Scientist: The target is a transcriptional regulatory protein from Alphaproteobacteria.

Target sequence: MPNQTRSIESSFAALSDPTRLAVIARLCAGPATVSDLARPFDMALPSFTQHLGVLEKAGLITSRRKGRARHVSLNSEALRAAEDWLAHARREWEARFDRFEAHLARTQQENEDD

Starting binder: SYDGLSAEERKELKLKTWAAELAFFAGAEKSIQDFADGKITFKQFVRAMRSLQRQSRALTKILAQL

Predicted starting complex, target first:
Amino acid sequence: MPNQTRSIESSFAALSDPTRLAVIARLCAGPATVSDLARPFDMALPSFTQHLGVLEKAGLITSRRKGRARHVSLNSEALRAAEDWLAHARREWEARFDRFEAHLARTQQENEDD
Amino acid sequence: SYDGLSAEERKELKLKTWAAELAFFAGAEKSIQDFADGKITFKQFVRAMRSLQRQSRALTKILAQL
Repeated sequence: MPNQTRSIESSFAALSDPTRLAVIARLCAGPATVSDLARPFDMALPSFTQHLGVLEKAGLITSRRKGRARHVSLNSEALRAAEDWLAHARREWEARFDRFEAHLARTQQENEDD
Repeated sequence: SYDGLSAEERKELKLKTWAAELAFFAGAEKSIQDFADGKITFKQFVRAMRSLQRQSRALTKILAQL
């Protein structure tokens, strides 16, 4: 379905940045405020908030206002979908490498049988 | 070994390894396309494929330990 494919592509775009990876890693330990998440990074708050926007648009995080703070939580199901896609891609490349090596071995064996 | 890493450190290393995998997949697809386009020779392509295989094995080993 188009929405599933778009979601996976959006997840990989969102995960392709070191700042966003560090944010996701922190959120694996539990929810945090925007201020807590921003603290380790030497960047302006609007720039940091853009990173959260990318993660939220990709569906990897959710947020809600509680009092004067914005609280951010991980979407574990979306992260799992990205992980499953990577595991599948890894197996596909392993199969490609296996076929490549088998081809080279056959070429070498054919030469030796001459 | 990764036995000394906290749960957060293990997750961060896993996510960093995912970033390396994304870069690896892009590079691997480029090498295949370069060979298909005639931009590299067969000998260069074989060398590239074996380098990619070593990178793939290294990434898989890291993930298997997490």

Every structure and binding outcome here comes from computation rather than experiment.

The first candidate is F25V/M49E. Binder F25 lies against target W85, L86, A89 and W93, and binder M49 against target F97 and F100. Is the pair tolerated without loss of predicted affinity?

Colleague: No, predicted affinity falls sharply, and the binder cannot be placed reliably. Shrinking one hydrophobic side chain and charging another probably spoils the packing, though their effects cannot be separated.

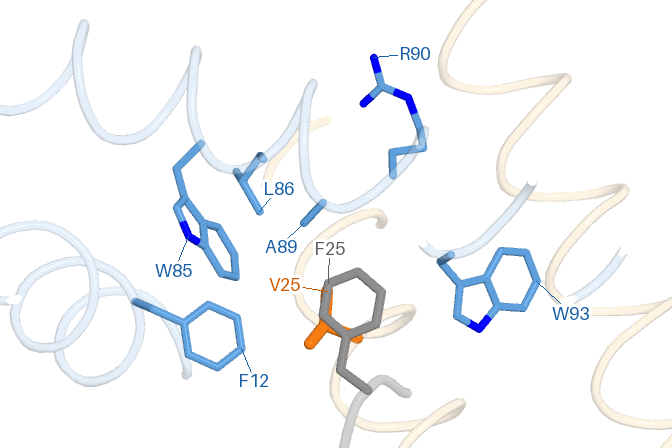
F25V near target W85, L86, A89 and W93, with the old side chain gray, the new one orange and target residues blue. Each close-up shows one of several predicted models, with close polar atoms joined by dashes; the text counts only contacts that most of the models share.

Scientist: Binder E21 forms a salt bridge with target R90. In which direction does E21F move binding?

Colleague: Downward, in the prediction. The ring contacts target L86 and R90, but here that apparently does not repay the lost charge pairing. The starting binder remains the current lead.

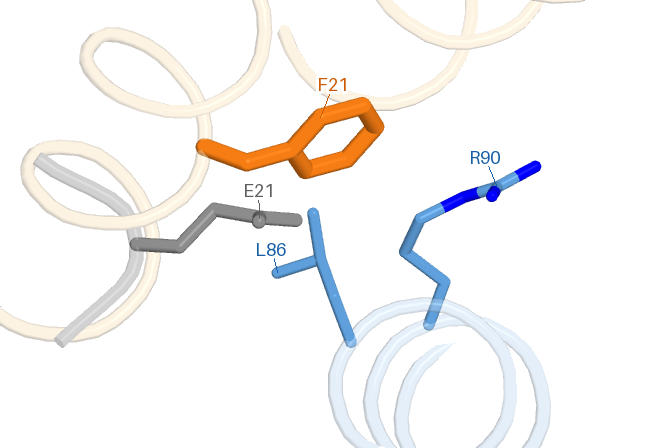
E21F beside target L86 and R90.

Scientist: Binder A28 rests on target W93, while binder S56 grazes target F97. How does A28G/S56H alter the interaction?

Colleague: The modelled interaction is enhanced, making this the current lead. G28 hardly reaches W93, but H56 hydrogen-bonds to target E94 and sits against both E94 and F97. Binder E12 and E21 also gain contacts with target A22 and L86, respectively. Histidine's larger, polar ring plausibly helps, although neither mutation appears alone.

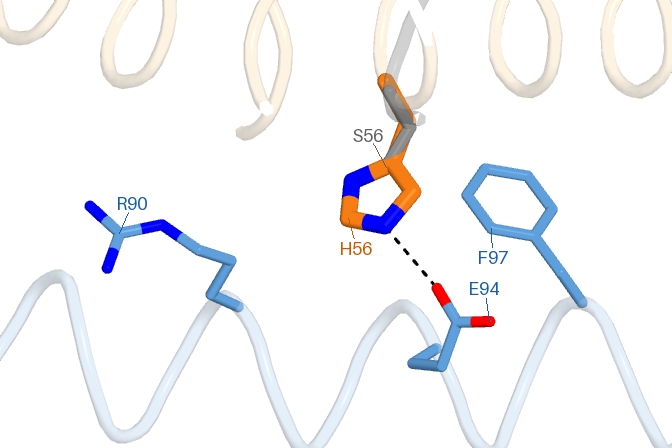
S56H with target R90, E94 and F97.

Scientist: Next is E12R/E29F. Binder E12 touches target A22, and binder E29 lies on target W93 while pairing with target R96. Is binding up, down or flat?

Colleague: Predicted binding is far down, with no dependable bound arrangement. Losing the salt bridge to R96 is one possible cause, but this pair cannot establish that.

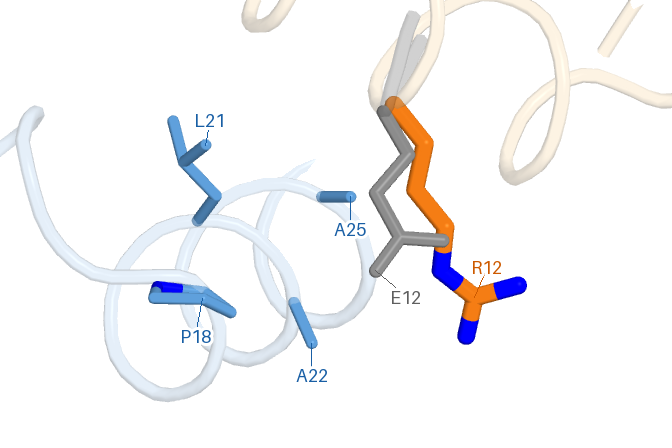
E12R overlaid on the earlier pose, near target L21, A22 and A25.

Scientist: Binder K16 contacts target L21, and binder A19 just brushes target L15. True or false: with K16W/A19V, the binder no longer binds as well as the current lead.

Colleague: True, it is expected to bind much less well, and its position becomes uncertain. The bulky tryptophan may crowd the surface, or valine may suit the helix poorly.

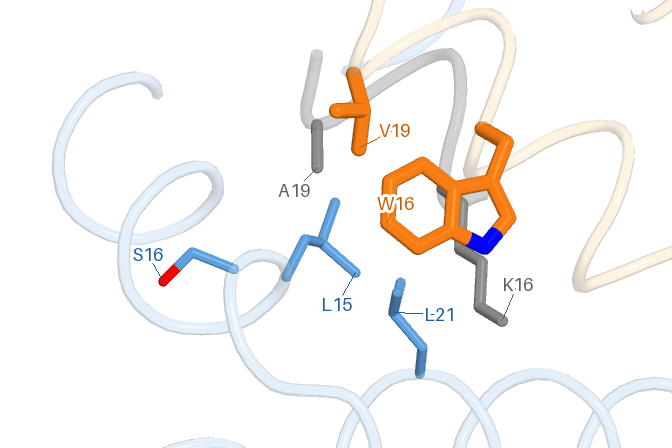
K16W/A19V overlaid on the earlier pose, near target L15, S16 and L21.

Scientist: Binder A23 has no consistent contact with the target. Is A23M tolerated?

Colleague: No, computed affinity drops steeply, and no trustworthy complex emerges. The contacts don't explain why; perhaps only a small side chain fits there.

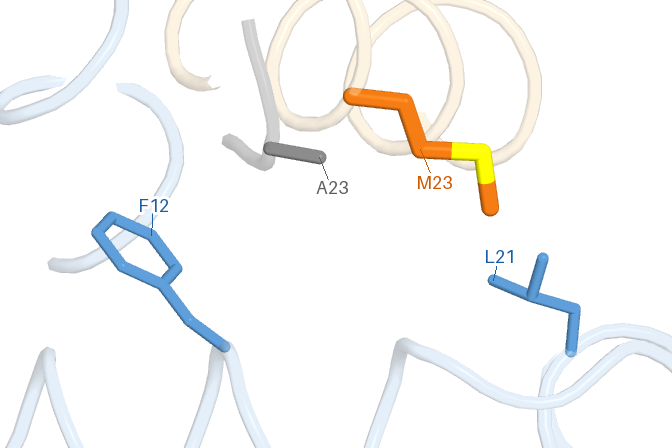
A23M with target F12 and L21.

Scientist: Binder L15 nestles among target L21, I24 and A25. Binder E21 touches target L86 and pairs with target R90. Which way does binding move with L15H/E21H?

Colleague: Strongly downward, by prediction, leaving the binding geometry unresolved. Polar histidine probably suits that greasy patch less well than leucine, and the salt bridge is given up too. Either could be responsible.

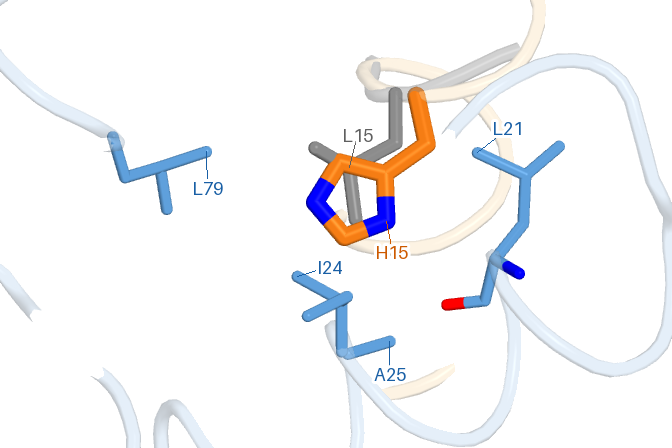
L15H overlaid on the earlier pose, among target L21, I24, A25 and L79.

Scientist: What does E29Y alone do to the interaction, given that binder E29 meets target W93 and R96?

Colleague: The predicted interaction is greatly diminished, with no reliable placement. Both candidates with an aromatic residue here fare badly, suggesting that a ring cannot replace the negative charge beside R96.

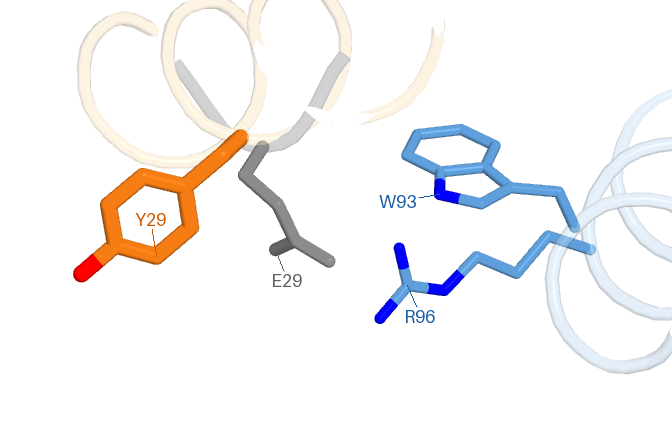
E29Y overlaid on the earlier pose, beside target W93 and R96.

Scientist: A23V changes the binder alanine that lacks a regular target partner. Up, down or flat?

Colleague: Far down in the prediction, again without a settled complex. Flexible methionine and branched valine both do poorly, which supports a size limit, though the contacts cannot confirm one.

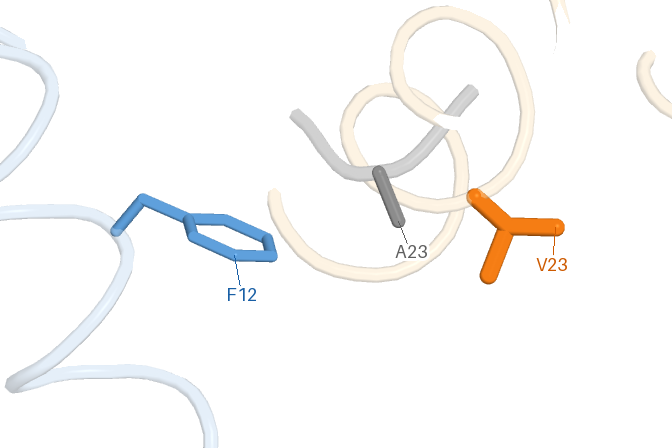
A23V overlaid on the earlier pose, near target F12.

Scientist: Binder E12 contacts target A22, and binder E21 contacts target L86 and R90. True or false: E12V/E21R binds less well than the current lead.

Colleague: True, by a wide computed margin, and the binder's placement is unclear. Arginine would turn attraction to R90 into repulsion, a plausible cause, though valine may contribute.

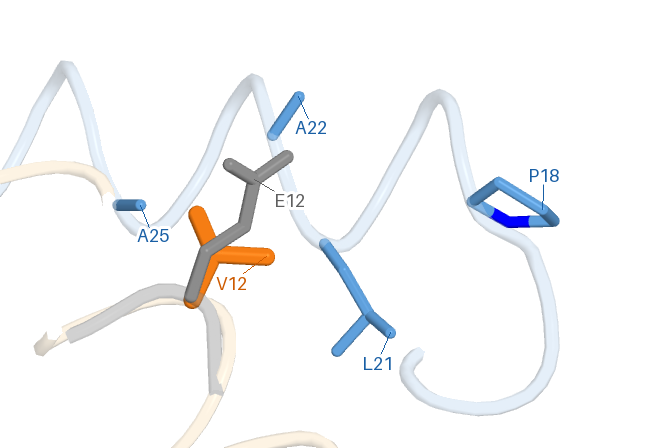
E12V overlaid on the earlier pose, near target L21, A22 and A25.

Scientist: Binder A19 only skims target L15. Is A19L tolerated without loss of affinity?

Colleague: Yes, and predicted affinity even improves, so A19L joins the current lead. Leucine reaches target L15, S16 and L21, probably filling a largely hydrophobic space that alanine leaves open. Binder E12 shifts from target A22 to L21, and binder E21 loses touch with target L86.

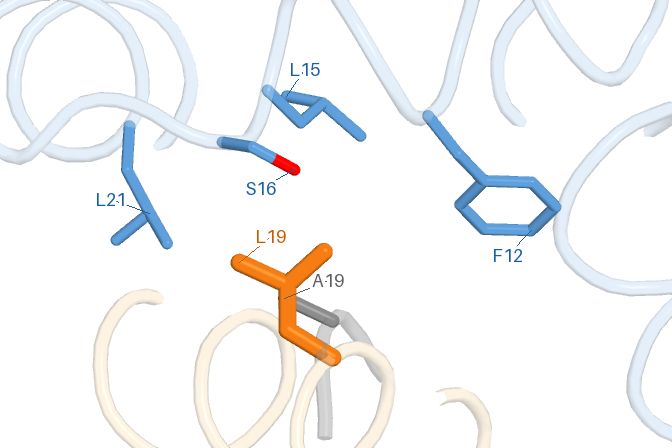
A19L among target F12, L15, S16 and L21.

Scientist: K14N/L19H replaces that leucine along with binder K14, which forms a salt bridge with target E83. How does the interaction change?

Colleague: It is severely diminished in the model, with no convincing bound structure. Asparagine lacks the charge to pair with E83, and histidine is more polar than leucine, so both may cost something.

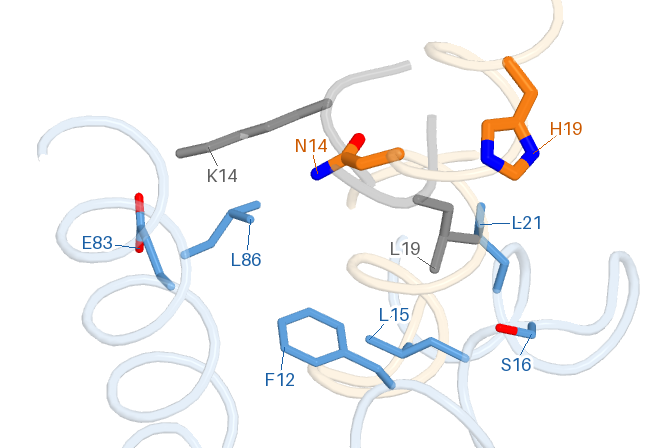
K14N/L19H overlaid on the earlier pose, with target L15, S16, L21 and E83.

Scientist: Binder F24 touches target F97 in the starting design but has no stable contact in the current lead. Is F24V up, down or flat?

Colleague: Up, as computed, and it is carried forward. Valine only grazes F97. Binder E12 and E21 regain target A22 and L86, while binder F42 and H56 lose target L104 and R90, respectively. These exchanges don't clearly explain the gain.

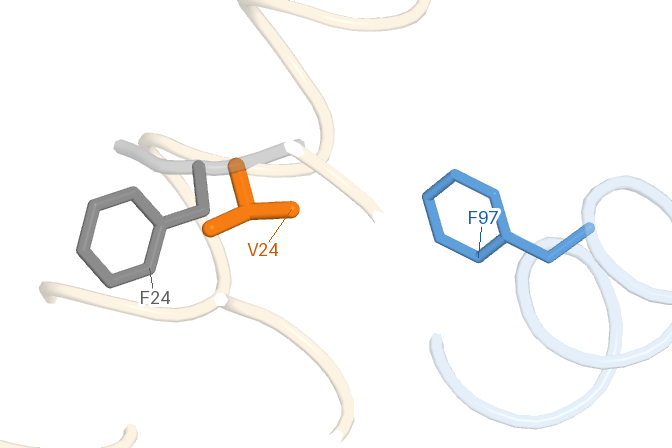
F24V beside target F97.

Scientist: Now E21F/F42W. Binder E21 lies against target L86 and R90, keeping its salt bridge, while binder F42 has no persistent partner. Up, down or flat?

Colleague: Predicted binding goes up, and both mutations enter the current lead. F21 contacts L86 and R90, and W42 spans target F100, H103 and L104. Binder H56 hydrogen-bonds to R90's backbone, binder L63 meets R90, and binder V24 settles on target F97, though binder R50 leaves F100. E21F alone was unfavorable earlier, so the broad tryptophan ring may supply the gain, but the surrounding sequence has also changed.

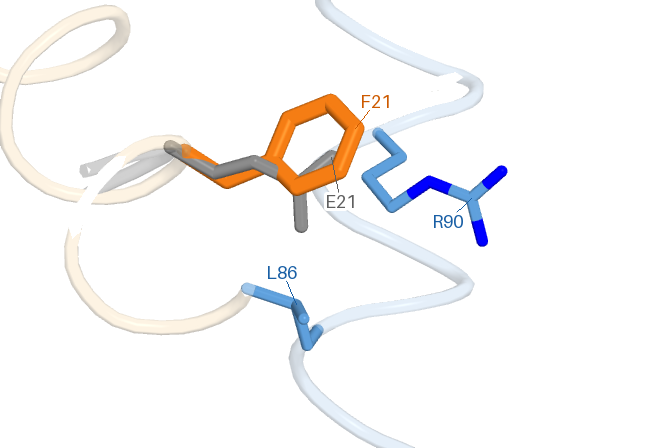
E21F next to target L86 and R90.

Scientist: Binder E12 now touches target L21 and A22. True or false: E12R weakens binding relative to the current lead.

Colleague: False; it is predicted to bind about as well, and the lead keeps E12. Arginine retains L21, perhaps through its hydrocarbon stem, while binder W42 loses target H103. This points toward E29F as the trouble in E12R/E29F, albeit in a different background.

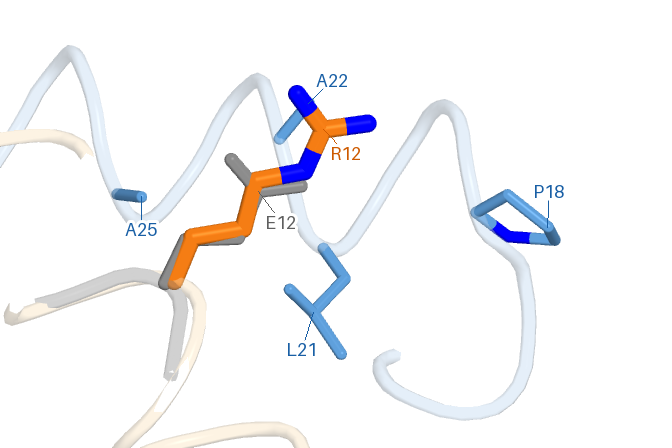
E12R near target P18, L21, A22 and A25.

Scientist: Binder L22 sits against target F12 and W85, and binder Q53 against target F97. Is L22V/Q53H tolerated?

Colleague: Yes, with modelled affinity essentially unchanged, so the current lead stands. V22 keeps only F12, and H53 stays on F97. Binder H56 gains a hydrogen bond to target E94, while binder V24 loses F97. Small gains and losses may cancel.

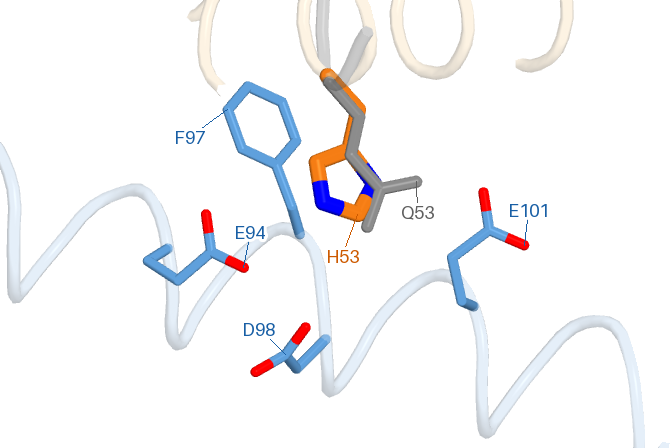
Q53H with target E94, F97, D98 and E101.

Scientist: Which candidate is best overall?

Colleague: The one carrying A19L/E21F/F24V/A28G/F42W/S56H. It is predicted to bind far better than the start, with a confidently modelled interface.

Its sequence: SYDGLSAEERKELKLKTWLAFLAVFAGGEKSIQDFADGKITWKQFVRAMRSLQRQHRALTKILAQL

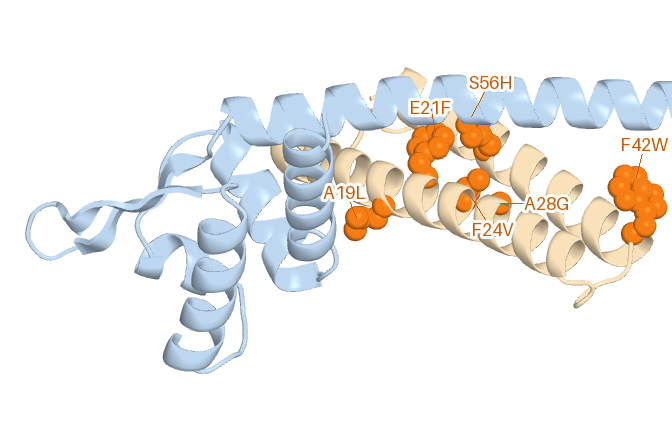
The whole final complex, with the target pale blue, the binder pale orange and side chains that differ from the start as orange spheres.

Scientist: What does this target want from a binder?

Colleague: The predictions favor hydrophobic coverage from two helices. On the binder's first helix, L15 and L19 cover the patch around target L21, while W18, L22 and F25 cover target F12, W85, L86 and W93. On the second, binder W42, V46 and M49 meet the stretch from target F97 to L104, and binder H56 offers a ring that can also hydrogen-bond.

They also favor keeping complementary charges: binder K14 opposite target E83, and binder E29 opposite target R96. Binder position 21 takes glutamate or, in the final context, phenylalanine, and positions 12, 22 and 53 allow some variation.

They disfavor enlarging binder A23 or putting an aromatic ring at position 29. Judging only from paired mutations, they also disfavor polar residues at binder positions 15, 19 and 49, a smaller residue at 25, and a positive charge facing target R90.